Interviewer: The target is a phage tail assembly protein from Alphaproteobacteria, with this sequence: MGSAETPTTAVVPLGEPVTVAGQTYDTLTLHRCRTRHLLAMDLVKGETRKAAALFASMAGVPLPVIEELAVDDFARVGEAAAPLMGNSGWKALADAQRQAAAEASP

The starting minibinder is: SMIREAEREVRRNARKLRRLRGRSRGNAEARRLVRQAERFLDKTRETLRSLRRIKRRGRDVLDEGEDELMGRLEFLVNMYILAVNLGIKEIER

Computed backbone of the complex, before any changes:
Amino acid sequence: MGSAETPTTAVVPLGEPVTVAGQTYDTLTLHRCRTRHLLAMDLVKGETRKAAALFASMAGVPLPVIEELAVDDFARVGEAAAPLMGNSGWKALADAQRQAAAEASP
Amino acid sequence: SMIREAEREVRRNARKLRRLRGRSRGNAEARRLVRQAERFLDKTRETLRSLRRIKRRGRDVLDEGEDELMGRLEFLVNMYILAVNLGIKEIER
Repeated sequence: MGSAETPTTAVVPLGEPVTVAGQTYDTLTLHRCRTRHLLAMDLVKGETRKAAALFASMAGVPLPVIEELAVDDFARVGEAAAPLMGNSGWKALADAQRQAAAEASP
Repeated sequence: SMIREAEREVRRNARKLRRLRGRSRGNAEARRLVRQAERFLDKTRETLRSLRRIKRRGRDVLDEGEDELMGRLEFLVNMYILAVNLGIKEIER
């Protein structure tokens, strides 16, 4: 095993379960970020939606699941995602969000 | 620099939250959301302090472990700022 002693998954219990398309989610399990997860950000516009798309792909759930999260739960998903992203992952997200922010006015 | 940009955003959000706290009197839900956003703002500050401490120690060359930690902390700063911004939007709605 390489130098990665970091976790390969993270389980996030949701404070407020969400129901999408008849399925209720009360926990999310995030997986180590890979290139396919980063590509999900290309399918959406907006700084927040790009983060949501990335998290949805890492969790293997439809994007609306992340979009319907309470803000606290969204933040906790982000905290859980941090150790699962390598240097490439967090840079790609930061770059995508910076691009989106430059295109959007307050 | 990323740290200076984040510090500017923290100051901007702190001002917004002070105004929103004043406007949230008599509204328990709004007050709860303000406190939540303030907690994320505090996490932002704490994470930024950690980033500055690491940068002072390894300013010229970072080994792999320090580089990975720096990246993770930068990610967390961005995520906490996003959470504050989302919280502010929720309060303003």

Designer: Every structure and every effect on binding described here comes from computation, not from measurement.

Interviewer: The first step is Y80F, in the binder's third helix. What happens?

Designer: It is predicted to diminish binding greatly. Binder Tyr80 lies against target Glu79 and hydrogen-bonds to it. Phenylalanine keeps the ring but lacks the hydroxyl, and the variant cannot be placed reliably on the target. That suggests the hydrogen bond to this acidic residue matters. The starting design remains the parent, the best design so far, on which each step builds.

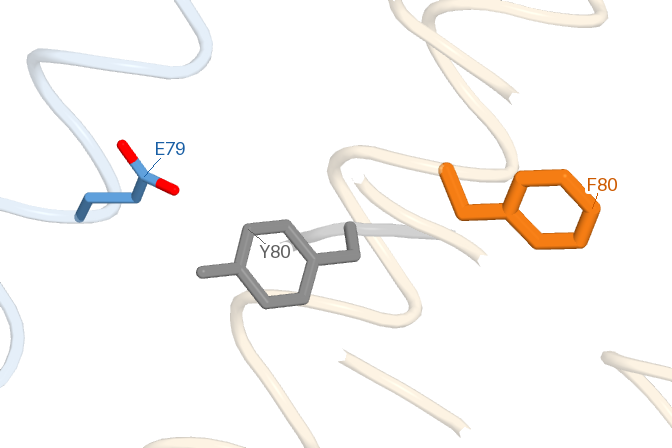
Y80F laid onto the parent's pose near target Glu79, with the old side chain gray, the new one orange and the target blue. Each close-up shows one of several predicted models, with close polar atoms joined by dashes; the discussion ignores those that don't recur across predictions.

Interviewer: What about L86S, farther along that helix?

Designer: That gives a predicted loss. Binder Leu86 rests against target Thr48 and Phe74, whereas the serine variant has no dependable binding position. A small polar side chain is probably a poor cover for a threonine methyl group and an aromatic ring. Leucine stays.

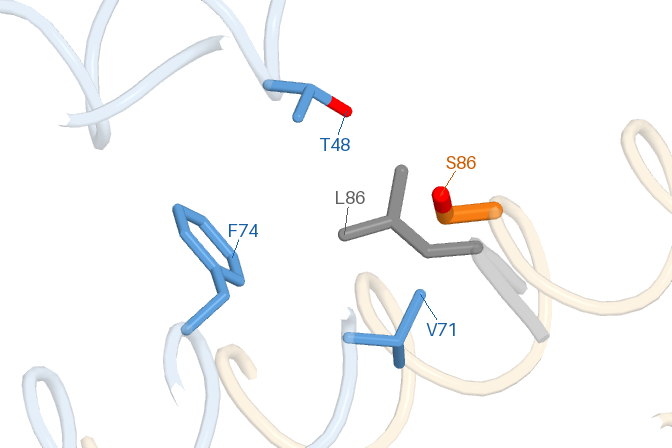
L86S beside target Thr48, Val71 and Phe74.

Interviewer: And R72H, earlier in the same helix?

Designer: Binding is predicted to diminish, so the parent stands. Binder Arg72 touches target Ala82, presumably through the hydrocarbon part of its side chain. Histidine may fit that spot less well, but its placement is too uncertain to show why.

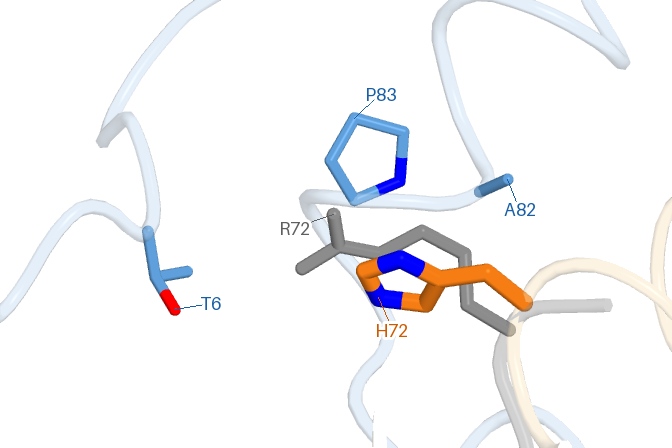
R72H with target Thr6, Ala82 and Pro83.

Interviewer: What does G71S do, right next door?

Designer: It also brings a predicted loss and is dropped. Binder Gly71 only grazes target Trp90. Serine adds a polar side chain where there may be little room beside that large ring, though the variant gives no trustworthy arrangement to confirm it.

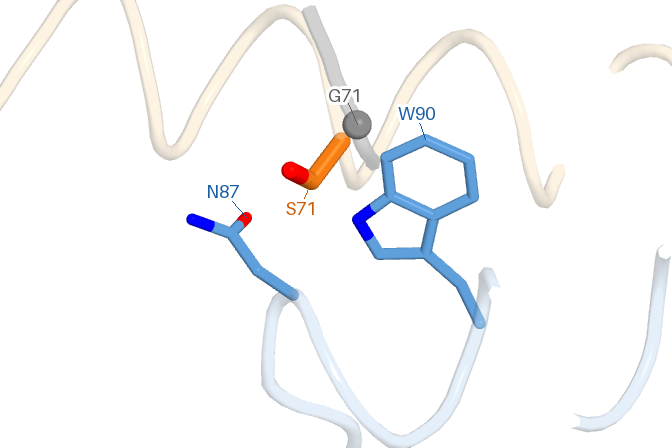
G71S laid onto the parent's pose, near target Asn87 and Trp90.

Interviewer: How does A83I, also in the third helix, fare?

Designer: It is predicted to boost binding greatly. Binder Ala83 hardly reaches target Val71 and Ala75, while isoleucine settles against target Phe74 and Ala75. The larger, branched side chain plausibly fills out a hydrophobic patch that this parent covers thinly. Binder Met79 also shifts from target Phe55 and Phe74 to Ala75, and binder Gln36 leaves target Asp72. This variant becomes the parent.

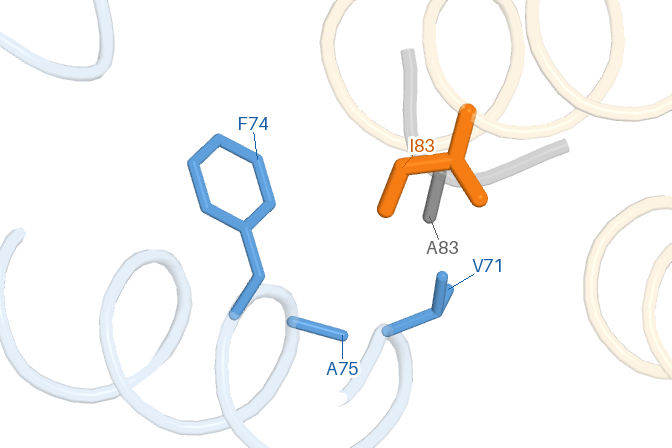
A83I among target Val71, Phe74 and Ala75.

Interviewer: Moving to the second helix, what comes of R39Y?

Designer: A large predicted loss. In this parent, binder Arg39 forms a salt bridge with target Asp72. Tyrosine has no positive charge and finds no lasting contact, so the acid probably loses a useful partner. Elsewhere, binder Leu82 gains target Phe74, but binder Phe40 and Met79 lose target Asp72 and Ala75, respectively. Arginine is kept.

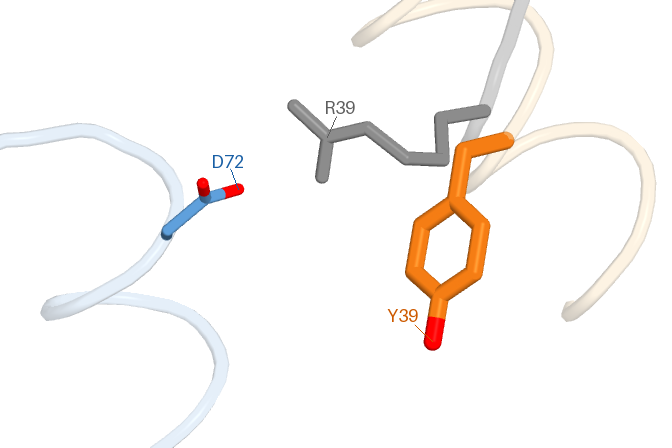
R39Y with target Asp72.

Interviewer: L82I swaps one isomer for another in the third helix. Does it register?

Designer: Yes, as a predicted loss, so leucine stays. Binder Leu82 and its replacement both touch target Thr48, and the contacts don't explain the difference. Isoleucine branches closer to the backbone and generally suits helices less well, which might contribute.

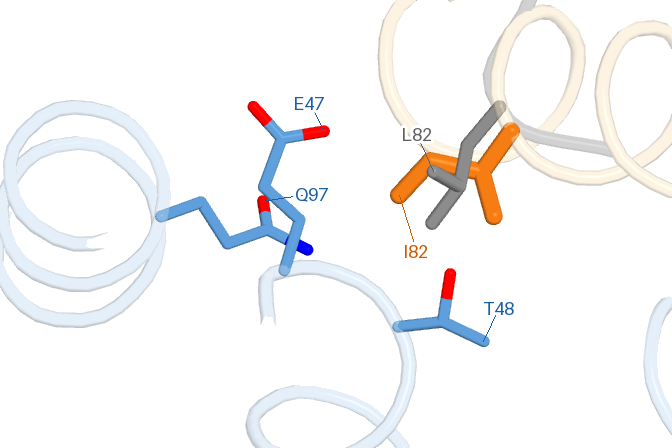
L82I near target Glu47, Thr48 and Gln97.

Interviewer: What is the effect of F75K, in the same helix?

Designer: It is predicted to diminish binding sharply. Binder Phe75 sits in a largely hydrophobic pocket formed by target Phe55, Gly78, Ala82, Met85, Trp90 and Leu93. With lysine, no convincing complex emerges. Removing a broad ring and putting a charge among those side chains is likely to be costly, and the parent is unchanged.

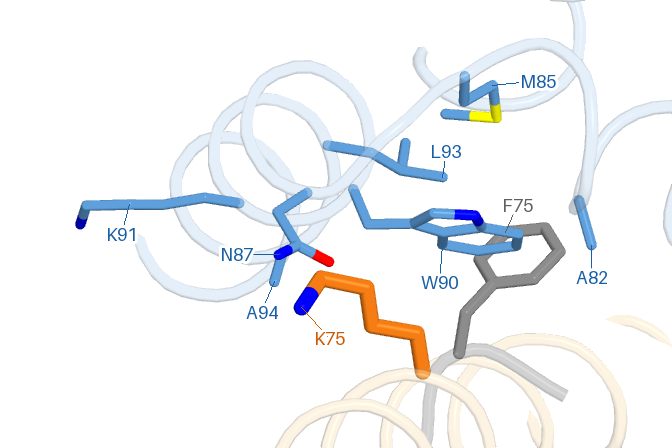
F75K with target residues including Ala82, Met85, Trp90 and Leu93.

Interviewer: The next step spans the second and third helices: E46R+M79F+I83A. What is the result?

Designer: Together they give a large predicted loss, and the set is discarded. Binder position 46 has no persistent target contact as either glutamate or arginine. Binder Phe79 keeps methionine's contacts with target Ala75 and Gly78 and adds target Phe55 and Phe74. Binder Ala83 gives up isoleucine's hold on target Phe74 and Ala75, merely brushing Val71. Undoing the earlier gain is a plausible cause, but this step cannot separate the mutations.

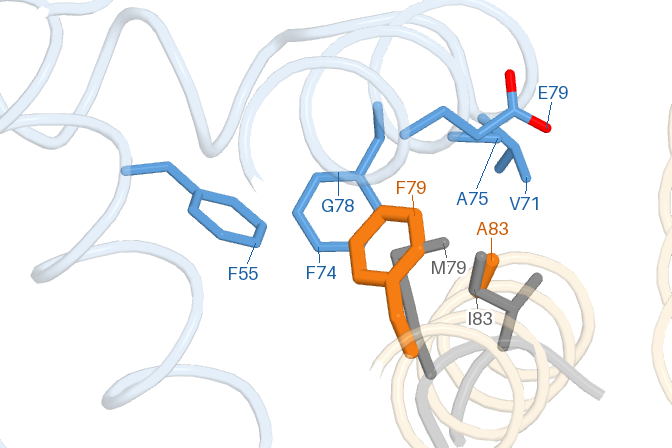
M79F+I83A with target Phe55, Val71, Phe74, Ala75, Gly78 and Glu79.

Interviewer: And Q36L, in the second helix?

Designer: Predicted binding diminishes steeply, so glutamine remains. Binder Gln36 lies against target Val71, which might seem a good partner for leucine, yet the variant has no reliable docking position. Glutamine's polar end may be useful near target Asp72, but the valine contact alone doesn't account for the result.

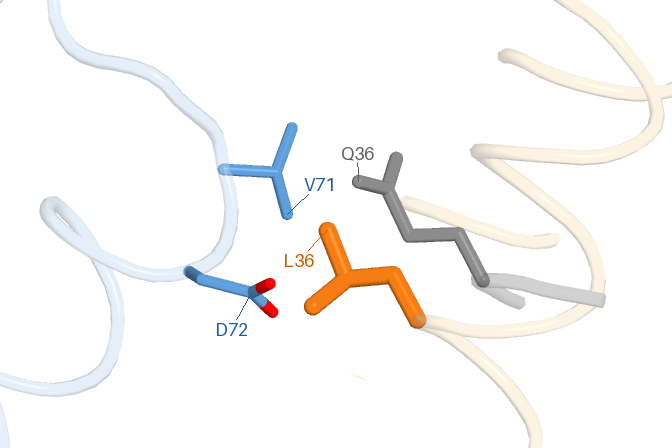
Q36L laid onto the parent's pose, beside target Val71 and Asp72.

Interviewer: What happens with R39N+F75H+L82Q?

Designer: The predicted loss is large, and none of these is carried forward. In the parent, binder Arg39 pairs with target Asp72, binder Phe75 fills the hydrophobic pocket, and binder Leu82 meets target Thr48. The mutations remove a charge and make both nonpolar sites more polar, leaving the binding geometry unresolved. Any of them could contribute.

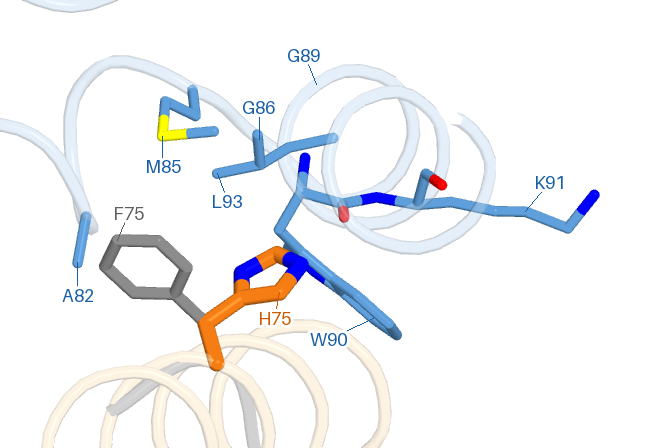
F75H laid onto the parent's pose, with target residues including Ala82, Met85, Trp90 and Leu93.

Interviewer: How about F75Y by itself?

Designer: On this parent, it is predicted to diminish binding greatly. Tyrosine only adds a hydroxyl to binder Phe75, but the seat among target Met85, Trp90 and their neighbours gives way to an uncertain placement. A buried hydroxyl generally needs a hydrogen-bond partner, and it may not find one in this setting. The parent keeps phenylalanine.

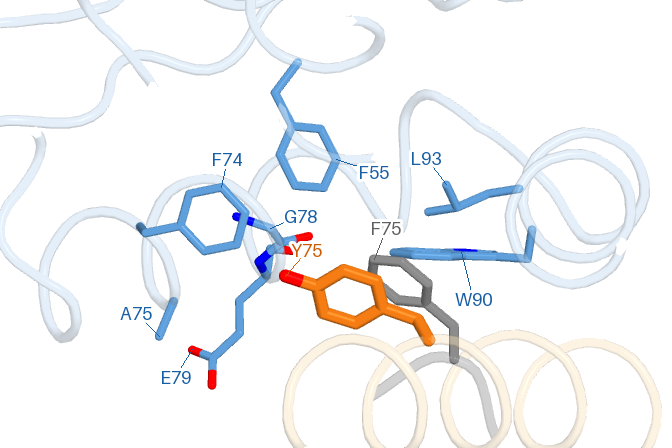
F75Y with target residues including Phe55, Gly78, Trp90 and Leu93.

Interviewer: And M79F alone?

Designer: That yields a large predicted gain and becomes the parent. Binder Met79, in the third helix, touches target Ala75 and Gly78. Phenylalanine retains both and also reaches target Phe55 and Phe74, although binder Phe75 loses touch with target Phe55. A rigid ring probably fits well over the small residues and against the aromatic ones. So the earlier loss with E46R+M79F+I83A seems to come from the accompanying mutations, or from the combination.

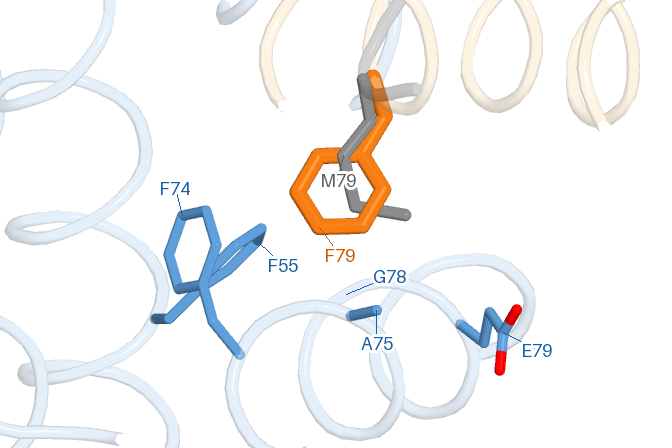
M79F among target Phe55, Phe74, Ala75, Gly78 and Glu79.

Interviewer: What does R72M+F75Y+G87Y do, all along the third helix?

Designer: The set is predicted to boost binding, making it the new parent. Binder Met72 keeps arginine's contacts with target Ala82 and Trp90 but drops Pro83. Binder Tyr75 stays in the pocket and hydrogen-bonds to the backbone of target Gly78. Where binder Gly87 has no stable contact, tyrosine leans on target Val71 and hydrogen-bonds to target Asp72.

Other contacts move too. Binder Arg32 replaces Arg39 in the salt bridge to target Asp72, and binder Leu86 gains target Val71 and Phe74. Binder Gln36 leaves target Val71, and binder Asp67 loses its hydrogen bond to target Asn87.

Interviewer: How does that square with F75Y alone?

Designer: Here the hydroxyl has a partner, perhaps because binder Phe79 or the accompanying mutations alter how the ring sits. But the gain belongs to the whole set, and tyrosine at position 75 may merely be tolerated.

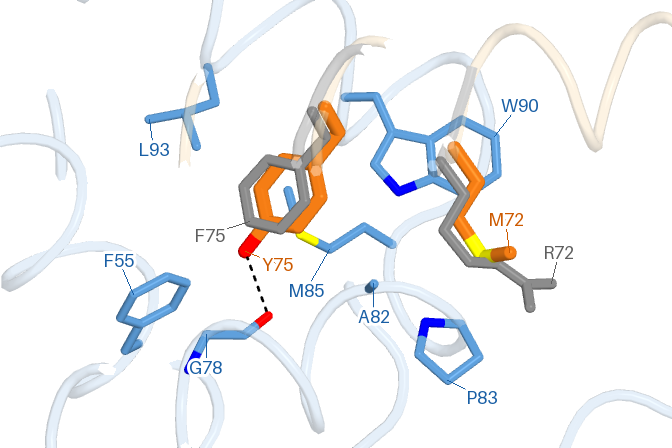
F75Y+R72M with target residues including Gly78, Ala82, Met85, Trp90 and Leu93.

Interviewer: Back in the second helix, what about A37G?

Designer: Predicted binding is essentially unchanged. Neither alanine nor glycine at binder position 37 keeps up any contact with the target, so the methyl group seems to matter little to the interface. The mutation is not adopted.

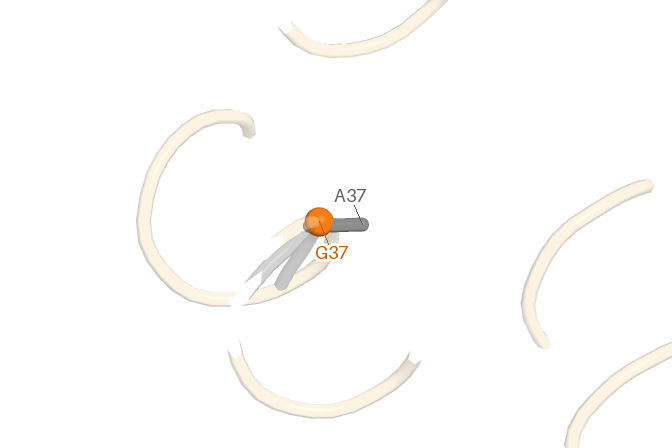
A37G, with no target residue close enough to be drawn.

Interviewer: What follows from Y87I, near the binder's end?

Designer: The prediction stays about level. Isoleucine keeps binder Tyr87's contact with target Val71 but cannot hydrogen-bond to target Asp72. That acid now pairs with binder Arg39 instead of Arg32 and gains a hydrogen bond from binder Gln36, which may compensate. Meanwhile, binder Gln36 regains target Val71, and binder Leu86 loses target Val71 and Phe74. The parent retains tyrosine.

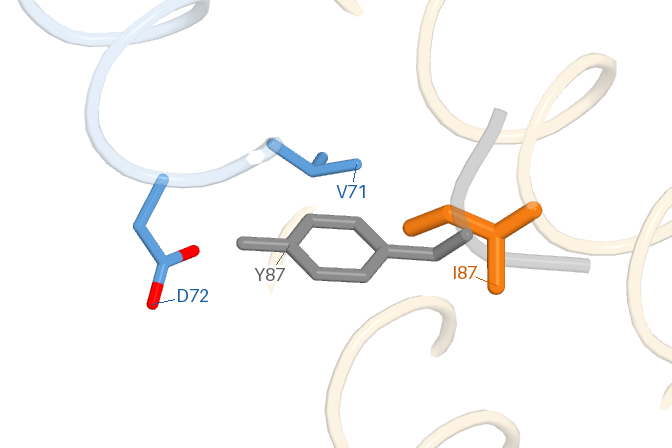
Y87I beside target Val71 and Asp72.

Interviewer: And the neighbouring mutation, L86F?

Designer: It is predicted to diminish binding and is set aside. Binder Leu86 nestles against target Thr48, Val71 and Phe74, while phenylalanine only skims Thr48. Binder Tyr87 also loses its hydrogen bond to target Asp72. Since serine brings a predicted loss here too, the site seems to need leucine's size and shape as well as its hydrophobicity.

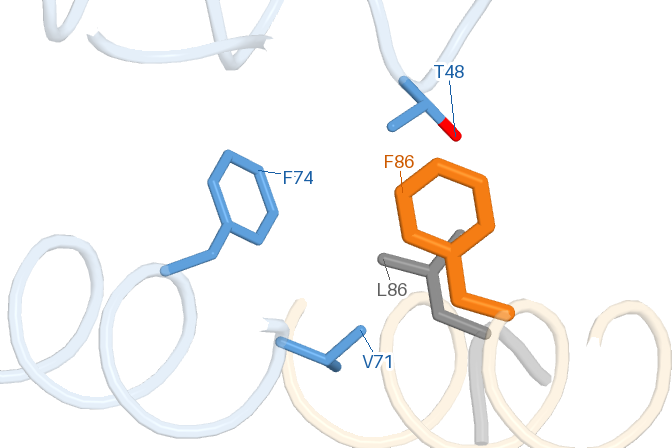
L86F with target Thr48, Val71 and Phe74.

Interviewer: What does I83A do on this parent?

Designer: It makes no appreciable difference to predicted binding. Binder Ile83 contacts target Phe74 and Ala75, and alanine scarcely reaches the latter. Binder Leu86 loses target Val71, while binder Tyr87 adds packing against target Asp72. Given isoleucine's large predicted gain earlier, its value appears to depend on its neighbours, and binder Tyr87 may now cover enough of this region. Isoleucine stays.

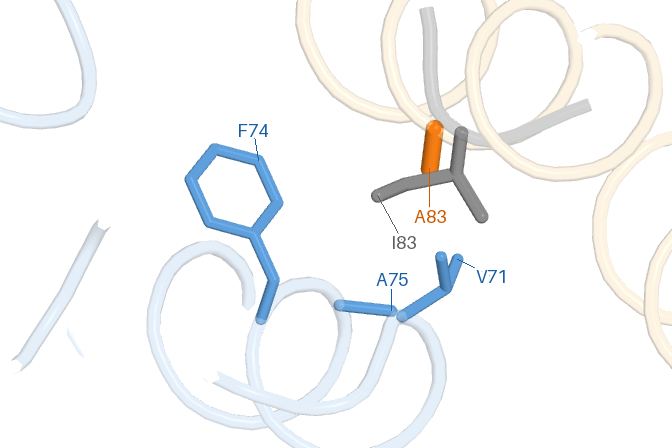
I83A near target Val71, Phe74 and Ala75.

Interviewer: How does M72Y turn out?

Designer: Binding is expected to remain much the same, and methionine is kept. Both side chains at binder position 72 lie against target Ala82 and Trp90. Apparently either a flexible chain or a large ring can supply the nonpolar surface there.

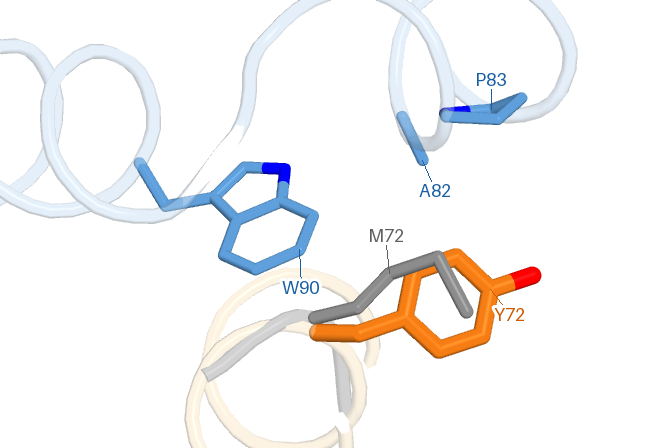
M72Y with target Ala82, Pro83 and Trp90.

Interviewer: Which design is best overall?

Designer: The one carrying R72M+F75Y+M79F+A83I+G87Y, with a large predicted gain over the start and a confidently modelled interface. Its sequence is: SMIREAEREVRRNARKLRRLRGRSRGNAEARRLVRQAERFLDKTRETLRSLRRIKRRGRDVLDEGEDELMGMLEYLVNFYILIVNLYIKEIER

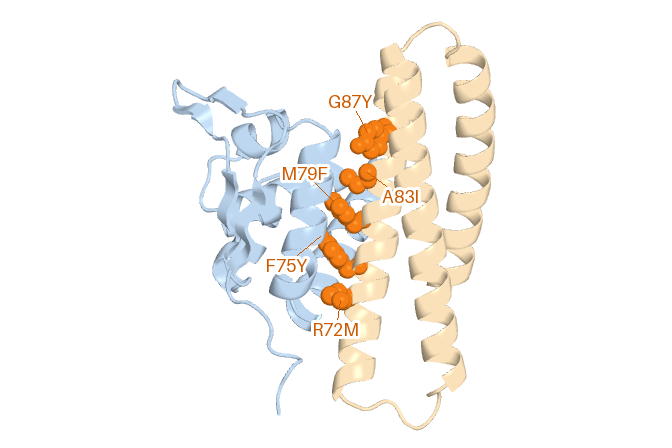
The whole final complex, with the target pale blue, the binder pale orange and the side chains that differ from the start as orange spheres.

Interviewer: So what does this target want from a binder?

Designer: The predictions favor a helix with a well-fitted hydrophobic face. At its centre, binder position 79 does best with phenylalanine, reaching target Phe55 and Phe74. Binder position 75 needs a large aromatic ring by target Met85, Trp90 and Leu93, with tyrosine apparently acceptable when its hydroxyl finds a partner. Leucines suit binder positions 82 and 86, beside target Thr48. Isoleucine at binder position 83 helps when the surrounding patch is thinly covered, while position 72 accepts methionine or tyrosine, and 87 tyrosine or isoleucine.

They also favor partners for the target's acids: binder Tyr80 and Lys43 for target Glu79, and a second-helix arginine for target Asp72. They argue against removing binder Tyr80's hydroxyl, putting a charge at position 75, or replacing an arginine that holds the salt bridge. Also disfavored on the binder are serine at 71, histidine at 72, leucine at 36, isoleucine at 82, and either serine or phenylalanine at 86.